User: The target is a Streptomyces protein of the antibiotic biosynthesis monooxygenase family.

Target sequence: MPMDSQPVNAPDSSVTFINIFEIAAEHVDAFVTQWEQRAALLSTKPGFLDSQLHRARSSQSRFQLVNVSHWESQEAWEAATADTEFQERTRAAREAPQTPITSSPGLYDVAAEFSA

Starting nanobody, numbered sequentially along the chain: EVQLQASGGGFVQPGGSLRLSCAASGSFLSLFLVGWFRQAPGKEREFVSAISVMGGGRSYYADSVKGRFTISRDNSKNTVYLQMNSLRAEDTATYYCAPVLFSPFYSYGDYWGQGTQVTVSS

In silico complex, binder last:
């Protein structure tokens, strides 16, 4: 079986949303707890497939947290984020006092894959 | 960072129209979605509308403005517009344009920029 022999996904198919966080390692446990409380709304939206929050194994990693989520389409992801309730709750969370955090969100397609 | 600047507000009678502009300081394609928000005195800021800045430019609206407001964009000018028709007194607010946030967790300071005042009164 050749590596990378399968075509990459078309732009109008499922998408992967990835958000990468810089946060001081001492704040990671609290962030994970808060993430569970704040992010669940998106899981109820049409076209949501799944979401995982990954924590670094090492406190020395620059990026302590990575969220990876999957959606049936970019349209589904856009509609869920542009939802009135989601935007109102997101605004409220942004305006509350928070630990300093840098996030780097993006949308991705599978460019290549390989499995065992 | 791309900065967004809202303009075009003013005074208008009920039933009137205004067009707001949201100009970006550079390419806004990295934002994915640009939104309009508004805040009336003593009230929480609320979502009004958003447009995808990629692809065909799909648009999204809060129920309170559907059928009266139209969001659009001109990617060559990195500008988003909000055409507001059939304006009502309850549309009176400061209007802001801003990137649509993808989660309650965020990386940047205040992203609201300055707003533009819309006043609907007879």
């Amino acid at each position: 079986m050749p590596m990378d022999s399968q075509p990459v996904n078309a732009p109008d198919s499922s998408v992967t949303f990835i958000n990468i966080f810089e946060i001081a390692a001492e704040h990671v446990d609290a962030f994970v707890t808060q993430w569970e409380q704040r992010a669940a709304l998106l899981s109820t939206k049409p076209g949501f497939l799944d979401s995982q929050l990954h924590r670094a194994r090492s406190s020395q990693s620059r990026f302590q947290l990575v969220n990876v989520s999957h959606w049936e389409s970019q349209e589904a992801w856009e509609a869920a984020t542009a939802d009135t309730e989601f935007q109102e709750r997101t605004r409220a969370a942004r305006e509350a006092p928070q630990t300093p955090i840098t996030s780097s969100p993006g949308l991705y397609d599978v460019a290549a894959e390989f499995s065992a | 960072e791309v900065q967004l600047q809202a303009s075009g507000g003013g005074f208008v009678q009920p039933g009137g129209s205004l067009r707001l502009s949201c100009a970006a300081s550079g390419s806004f394609l990295s934002l994915f979605l640009v939104g309009w928000f508004r805040q009336a005195p003593g009230k929480e800021r609320e979502f009004v509308s958003a447009i995808s800045v990629m692809g065909g430019g799909r648009s999204y609206y809060a129920d309170s403005v559907k059928g009266r407001f139209t969001i659009s964009r001109d990617n060559s000018k990195n500008t988003v517009y909000l055409q507001m028709n059939s304006l009502r007194a309850e549309d009176t607010a400061t209007y802001y344009c801003a990137p649509v946030l993808f989660s309650p967790f965020y990386s940047y300071g205040d992203y609201w920029g300055q707003g533009t005042q819309v006043t609907v009164s007879s």

All structures and outcomes here are computed predictions, not measurements.

Binder M54 in CDR2 grazes target Q74. Does M to L at position 54 push predicted affinity up or down?

Reply: Neither, it seems. L54 grazes Q74 too, and binder L33 gains contact with target W77. So peripheral a site probably accepts either hydrophobic side chain.

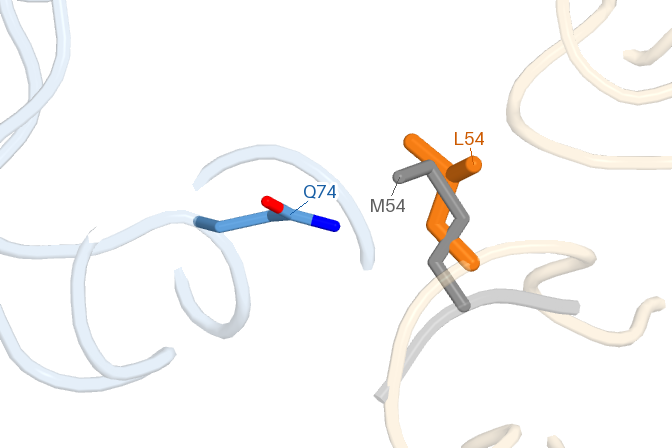
M to L at position 54 beside target Q74, with the old side chain gray, the new orange and target residues blue. The close-ups each come from a single predicted structure, whose polar contacts are dashed; the description keeps to bonds found in a majority of the models.

User: Binder A50, V100 and Y108 brush target A82, T81/Q87 and R94, respectively. Assess A to Y at position 50, V to T at 100 and Y to L at 108 together.

Reply: Likely to lose a great deal of affinity, with no reliable pose predicted. The bulky tyrosine may crowd the interface, but no one mutation can be blamed.

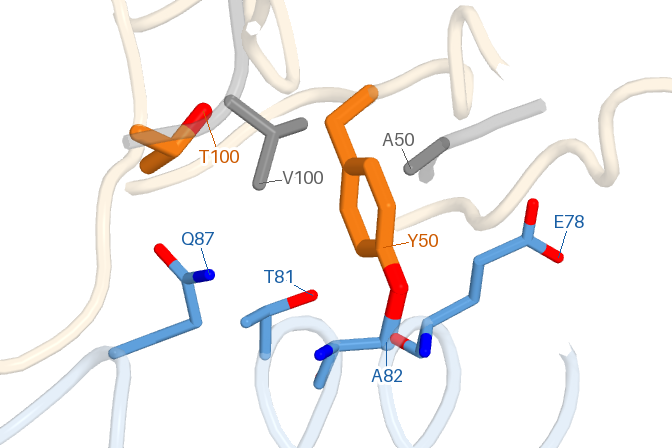
A to Y at position 50 and V to T at 100, near target T81, A82 and Q87.

User: Binder L33 in CDR1 rests against target E78. With L to G at position 33, would you expect a stronger or weaker binder?

Reply: Much weaker, with no convincing placement in the model. Glycine probably removes packing against the target helix and loosens the loop.

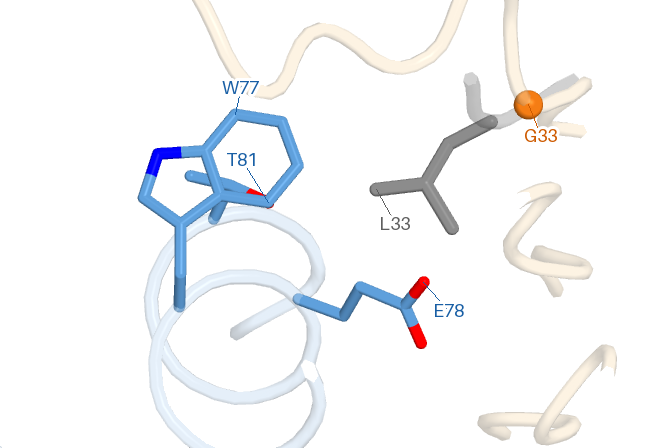
L to G at position 33, laid onto the earlier pose near target W77, E78 and T81.

User: Binder S52 hydrogen-bonds to target E78, Y106 skims target R94, I101 and S103, and D110 has no steady partner. Tell me whether S to K at position 52, Y to E at 106 and D to A at 110 leave predicted binding better or worse than the working design's.

Reply: Worse. K52 forms a salt bridge with E78, E106 hydrogen-bonds to target N19 and S103, and A110 grazes R94. However, binder E44 loses its salt bridge to target R91. The new polar contacts may not repay the cost of shedding their water.

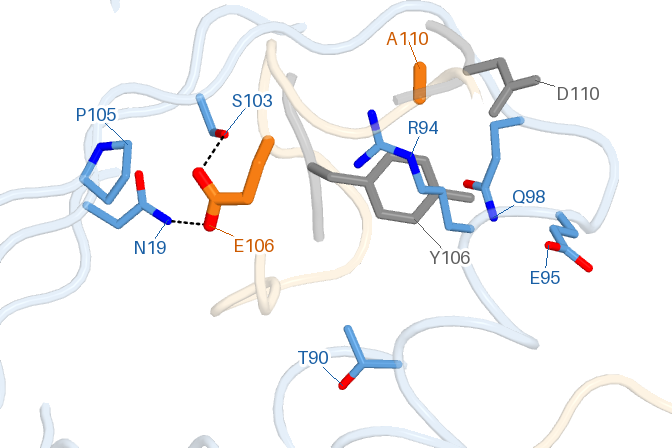
Y to E at position 106 and D to A at 110, near target N19, R94 and S103.

User: Binder L33 meets target E78, F105 lies against target F31 and R38, and S107 brushes target I101 and T102. Could L to G at position 33, F to L at 105 and S to N at 107 cost some predicted grip?

Reply: Yes, the modelled grip loosens sharply, and the pose is uncertain. G33 did this alone, so it may be explanation enough.

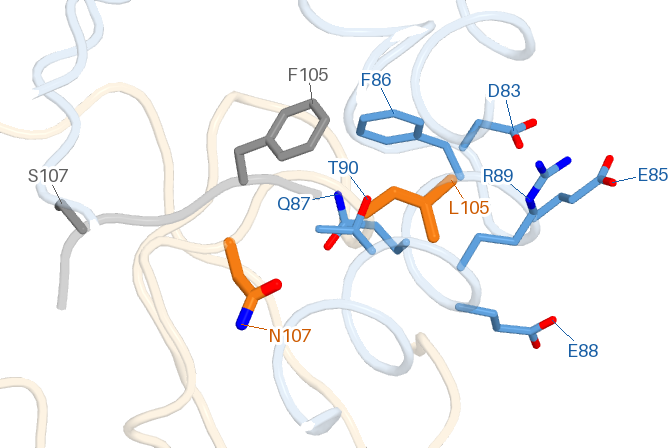
F to L at position 105 and S to N at 107, laid onto the earlier pose near target F86, Q87 and T90.

User: Binder F105 contacts target F31 and R38, Y108 grazes target R94, and G109 has no regular contact. Do F to L at position 105, Y to L at 108 and G to P at 109 cost any predicted binding?

Reply: Yes, modelled binding drops. L105 keeps only F31, L108 skims target I101, and P109 finds no partner. The bridge from binder E44 to target R91 goes again, perhaps because CDR3 rearranges.

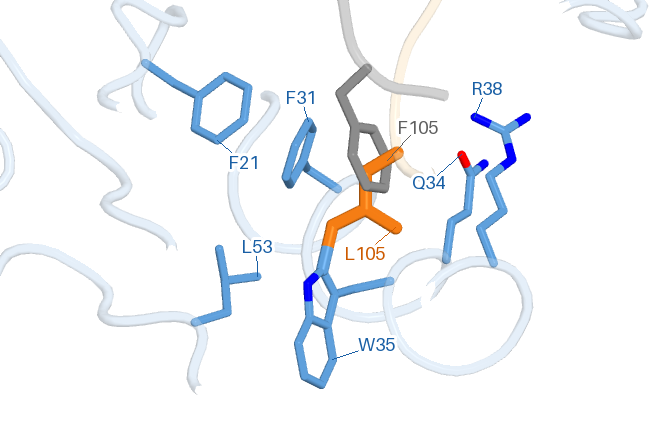
F to L at position 105, near target F31, W35 and R38.

User: Binder S52 bonds to target E78, while Y106 and Y108 lightly touch the area around target R94. Do S to D at position 52, Y to A at 106 and Y to H at 108 move predicted affinity up or down?

Reply: Far down, with no dependable pose. Repulsion between D52 and E78 is plausible, though the lost tyrosines may also matter.

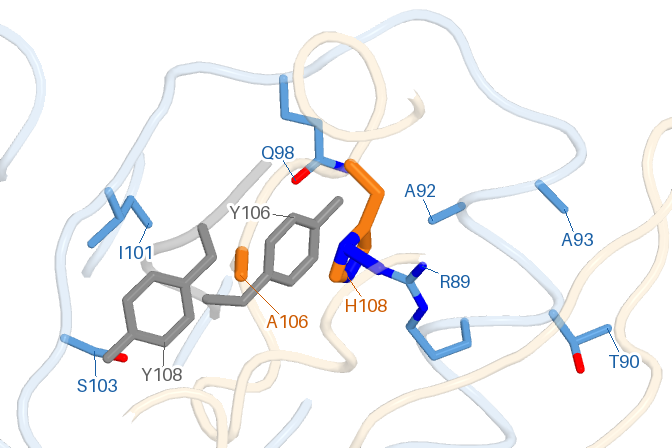
Y to A at position 106 and Y to H at 108, near target T90, A93 and I101.

User: Binder A50 just reaches target A82. Is A to S at position 50 likely to gain or lose affinity?

Reply: Likely to lose heavily, and the model settles on no pose. The faint contact doesn't explain this; perhaps the site is too enclosed for a hydroxyl.

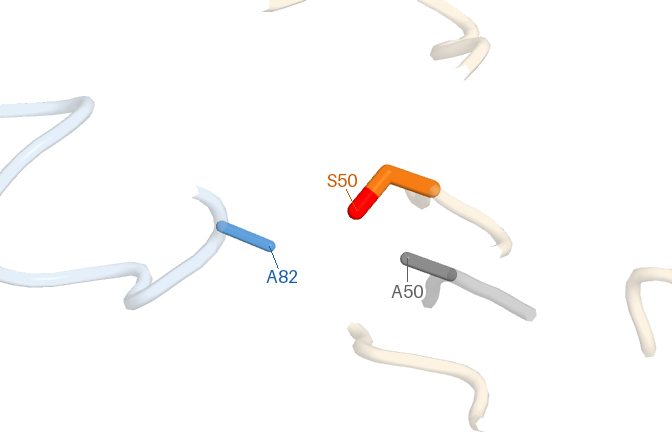
A to S at position 50, beside target A82.

User: Binder F32 contacts target W77, G106 and L107, L33 meets target E78, and F102 contacts target F17, W77 and P105. Would F to L at position 32, L to R at 33 and F to Y at 102 give a stronger or weaker predicted binder?

Reply: Weaker. L32 sits on W77 and P105, R33 hydrogen-bonds to target T81 and the E78 backbone, and Y102 keeps the old partners. The pose shifts, however, separating binder E44 from target R91 and binder F47 from target A82 and Q87. Those framework losses may outweigh the gains.

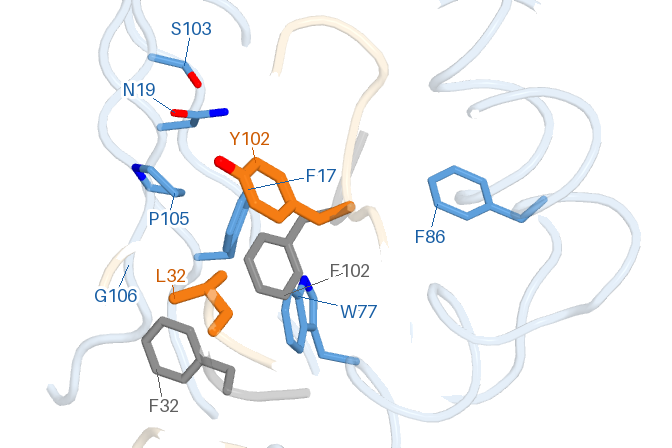
F to Y at position 102 and F to L at 32, near target F17, W77 and P105.

User: Binder L33 touches target E78, P104 rests on target R38 and T90, and Y106 makes only glancing contacts. With L to T at position 33, P to A at 104 and Y to N at 106, is modelled binding better or worse?

Reply: Far worse, with no trustworthy pose. Shortening residue 33 is a suspect, as with glycine, but losing the proline could also unsettle CDR3.

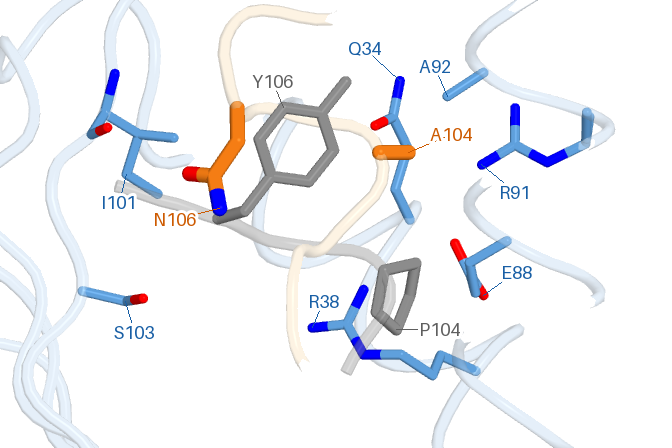
Y to N at position 106 and P to A at 104, near target R38, R91 and I101.

User: Binder F105 leans on target F31 and R38. Could F to S at position 105 loosen the predicted grip?

Reply: No, the modelled grip stays about as before. S105 has no lasting contact, the pose shifts, and binder P104 leaves R38. The aromatic packing there seems dispensable.

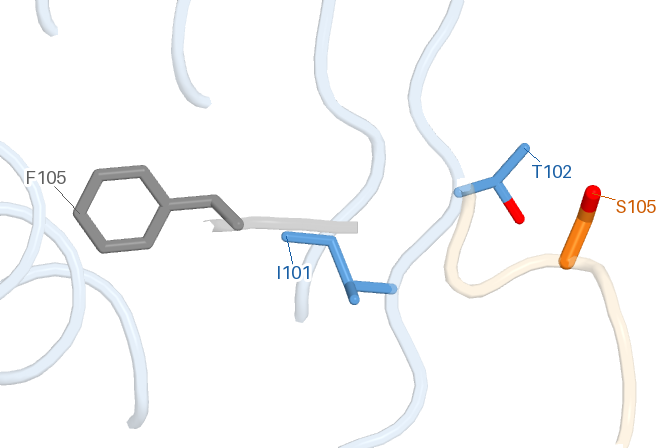
F to S at position 105, with the old binder laid onto the new pose near target I101 and T102.

User: Binder F32 covers target W77, G106 and L107. Does F to L at position 32, by itself, cost any predicted binding?

Reply: No, it gains predicted binding and becomes the working design. L32 packs against W77 and P105, while binder L33, R58 and Y106 gain contacts with target W77, E78 and S103, respectively. The smaller hydrophobe probably lets its neighbours seat more closely.

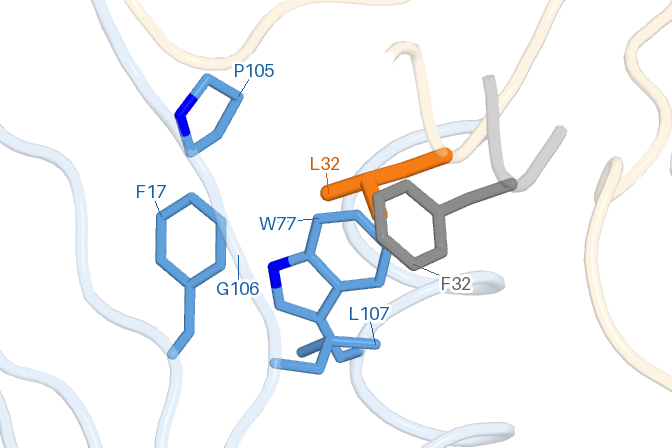
F to L at position 32, near target W77, P105 and L107.

User: Binder A50 still only brushes target A82. Does A to Y at position 50 alone send the working design's predicted affinity up or down?

Reply: Far down. Y50 presses on A82, but the pose moves, breaking the salt bridges from binder E44 and R45 to target R91 and E95. Since serine also fares badly, the site seems to need something both small and nonpolar.

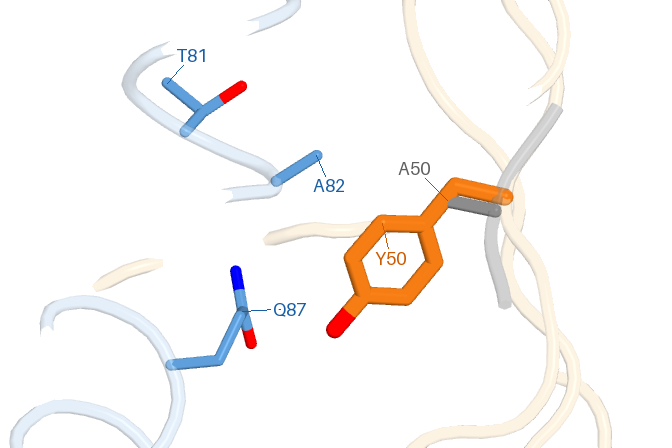
A to Y at position 50, near target T81, A82 and Q87.

User: Binder V100 now rests on target T81, L101 grazes target R38, and F105 contacts target F31 and Q34. Assess V to A at position 100, L to I at 101 and F to K at 105.

Reply: Likely to gain affinity, and all three mutations are carried forward. The A100 backbone hydrogen-bonds to target Q87, binder I101 nestles against target W77, T81 and P105, and K105 makes little contact. Better filling of the hydrophobic patch may be the reason, though no mutation is tested separately.

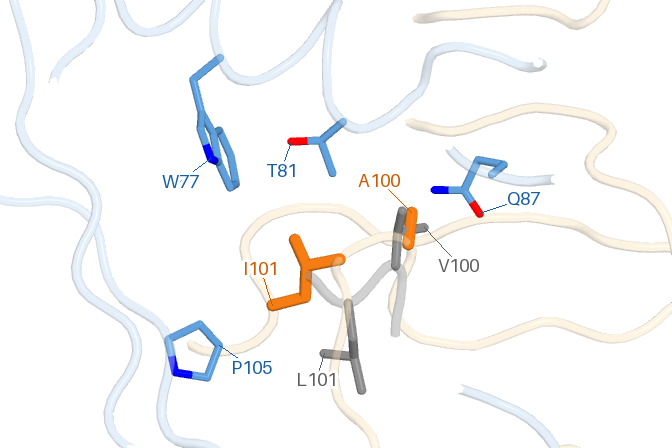
L to I at position 101 and V to A at 100, near target W77, T81, Q87 and P105.

User: Binder L32 contacts target W77, P105 and G106, L33 contacts target W77, E78 and T81, and K105 skims target I101. Would L to Y at position 32, L to F at 33 and K to Y at 105 make a stronger or weaker predicted binder?

Reply: Much weaker, and no pose is credible. Two adjacent rings may overcrowd W77, consistent with leucine outdoing phenylalanine at 32, although Y105 could contribute.

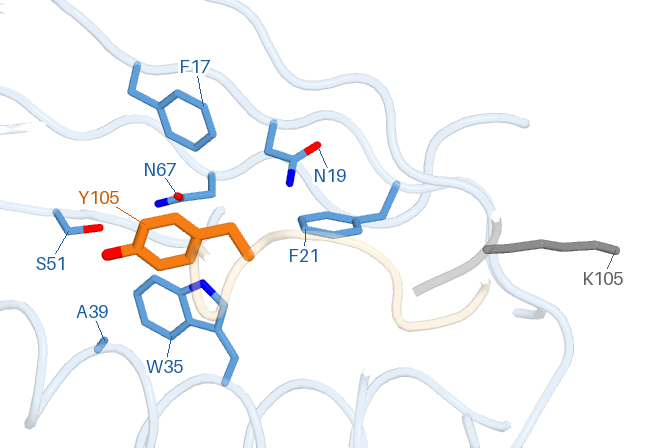
K to Y at position 105, laid onto the earlier pose near target F17, F21 and W35.

User: Binder L33 sits on target W77, E78 and T81; R58 touches target E75 and pairs with E78; F102 contacts target R38, T90, A93 and R94. Do L to M at position 33, R to G at 58 and F to P at 102 leave predicted binding better or worse?

Reply: Better, making this mutant the working design. M33 keeps leucine's partners, G58 bonds to E78 through its backbone, and P102 fits against target F86, T90 and R94. Binder S52 and M54 also gain packing. Less bulk may allow a closer approach, but the credit belongs to the set.

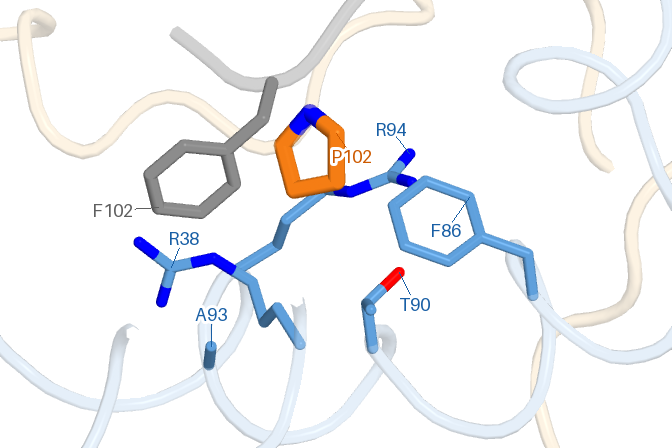
F to P at position 102, near target F86, T90 and R94.

User: Binder M54 now contacts target Q74, W77 and L107, S107 has no steady partner, and Y108 grazes target P97. Could M to L at position 54, S to T at 107 and Y to A at 108 cost some predicted grip?

Reply: No, the modelled grip stays much the same, so the working design is unchanged. L54 keeps Q74 and L107 but loses W77, T107 brushes target Q98, and A108 has no steady contact. These sites appear tolerant.

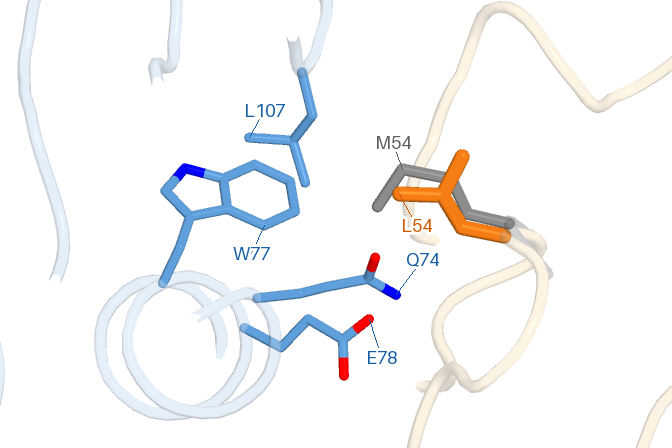
M to L at position 54, near target Q74, W77 and L107.

User: Which design is best overall, and what does this target want?

Reply: The best carries L32, M33, G58, A100, I101, P102 and K105. It is predicted to bind far better than the start, with a confidently modelled interface.

Final sequence: EVQLQASGGGFVQPGGSLRLSCAASGSFLSLLMVGWFRQAPGKEREFVSAISVMGGGGSYYADSVKGRFTISRDNSKNTVYLQMNSLRAEDTATYYCAPAIPSPKYSYGDYWGQGTQVTVSS

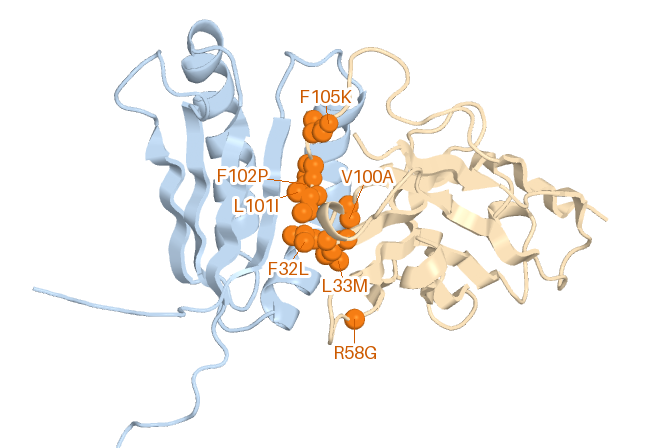
The final complex, with the target pale blue, the binder pale orange and side chains differing from the start as orange spheres.

The predictions favor aliphatic side chains around target W77, T81 and P105, supplied by binder L32, M33 and I101, with P102 against the helix bearing target F86 and T90. They favor hydrogen bonds to target E78 from binder S52, Y60 and the G58 backbone, and to target Q87 from the A100 backbone. In the framework, they favor keeping F47 against target A82 and Q87, and the salt bridges from E44 and R45 to target R91 and E95.

Binder position 105 needs no ring, and 54 accepts methionine or leucine. The predictions argue against serine or tyrosine at 50, glycine at 33 and an aromatic at 32. More tentatively, they disfavor charge at 52 and any new contacts that come at the expense of the framework's hold on R91.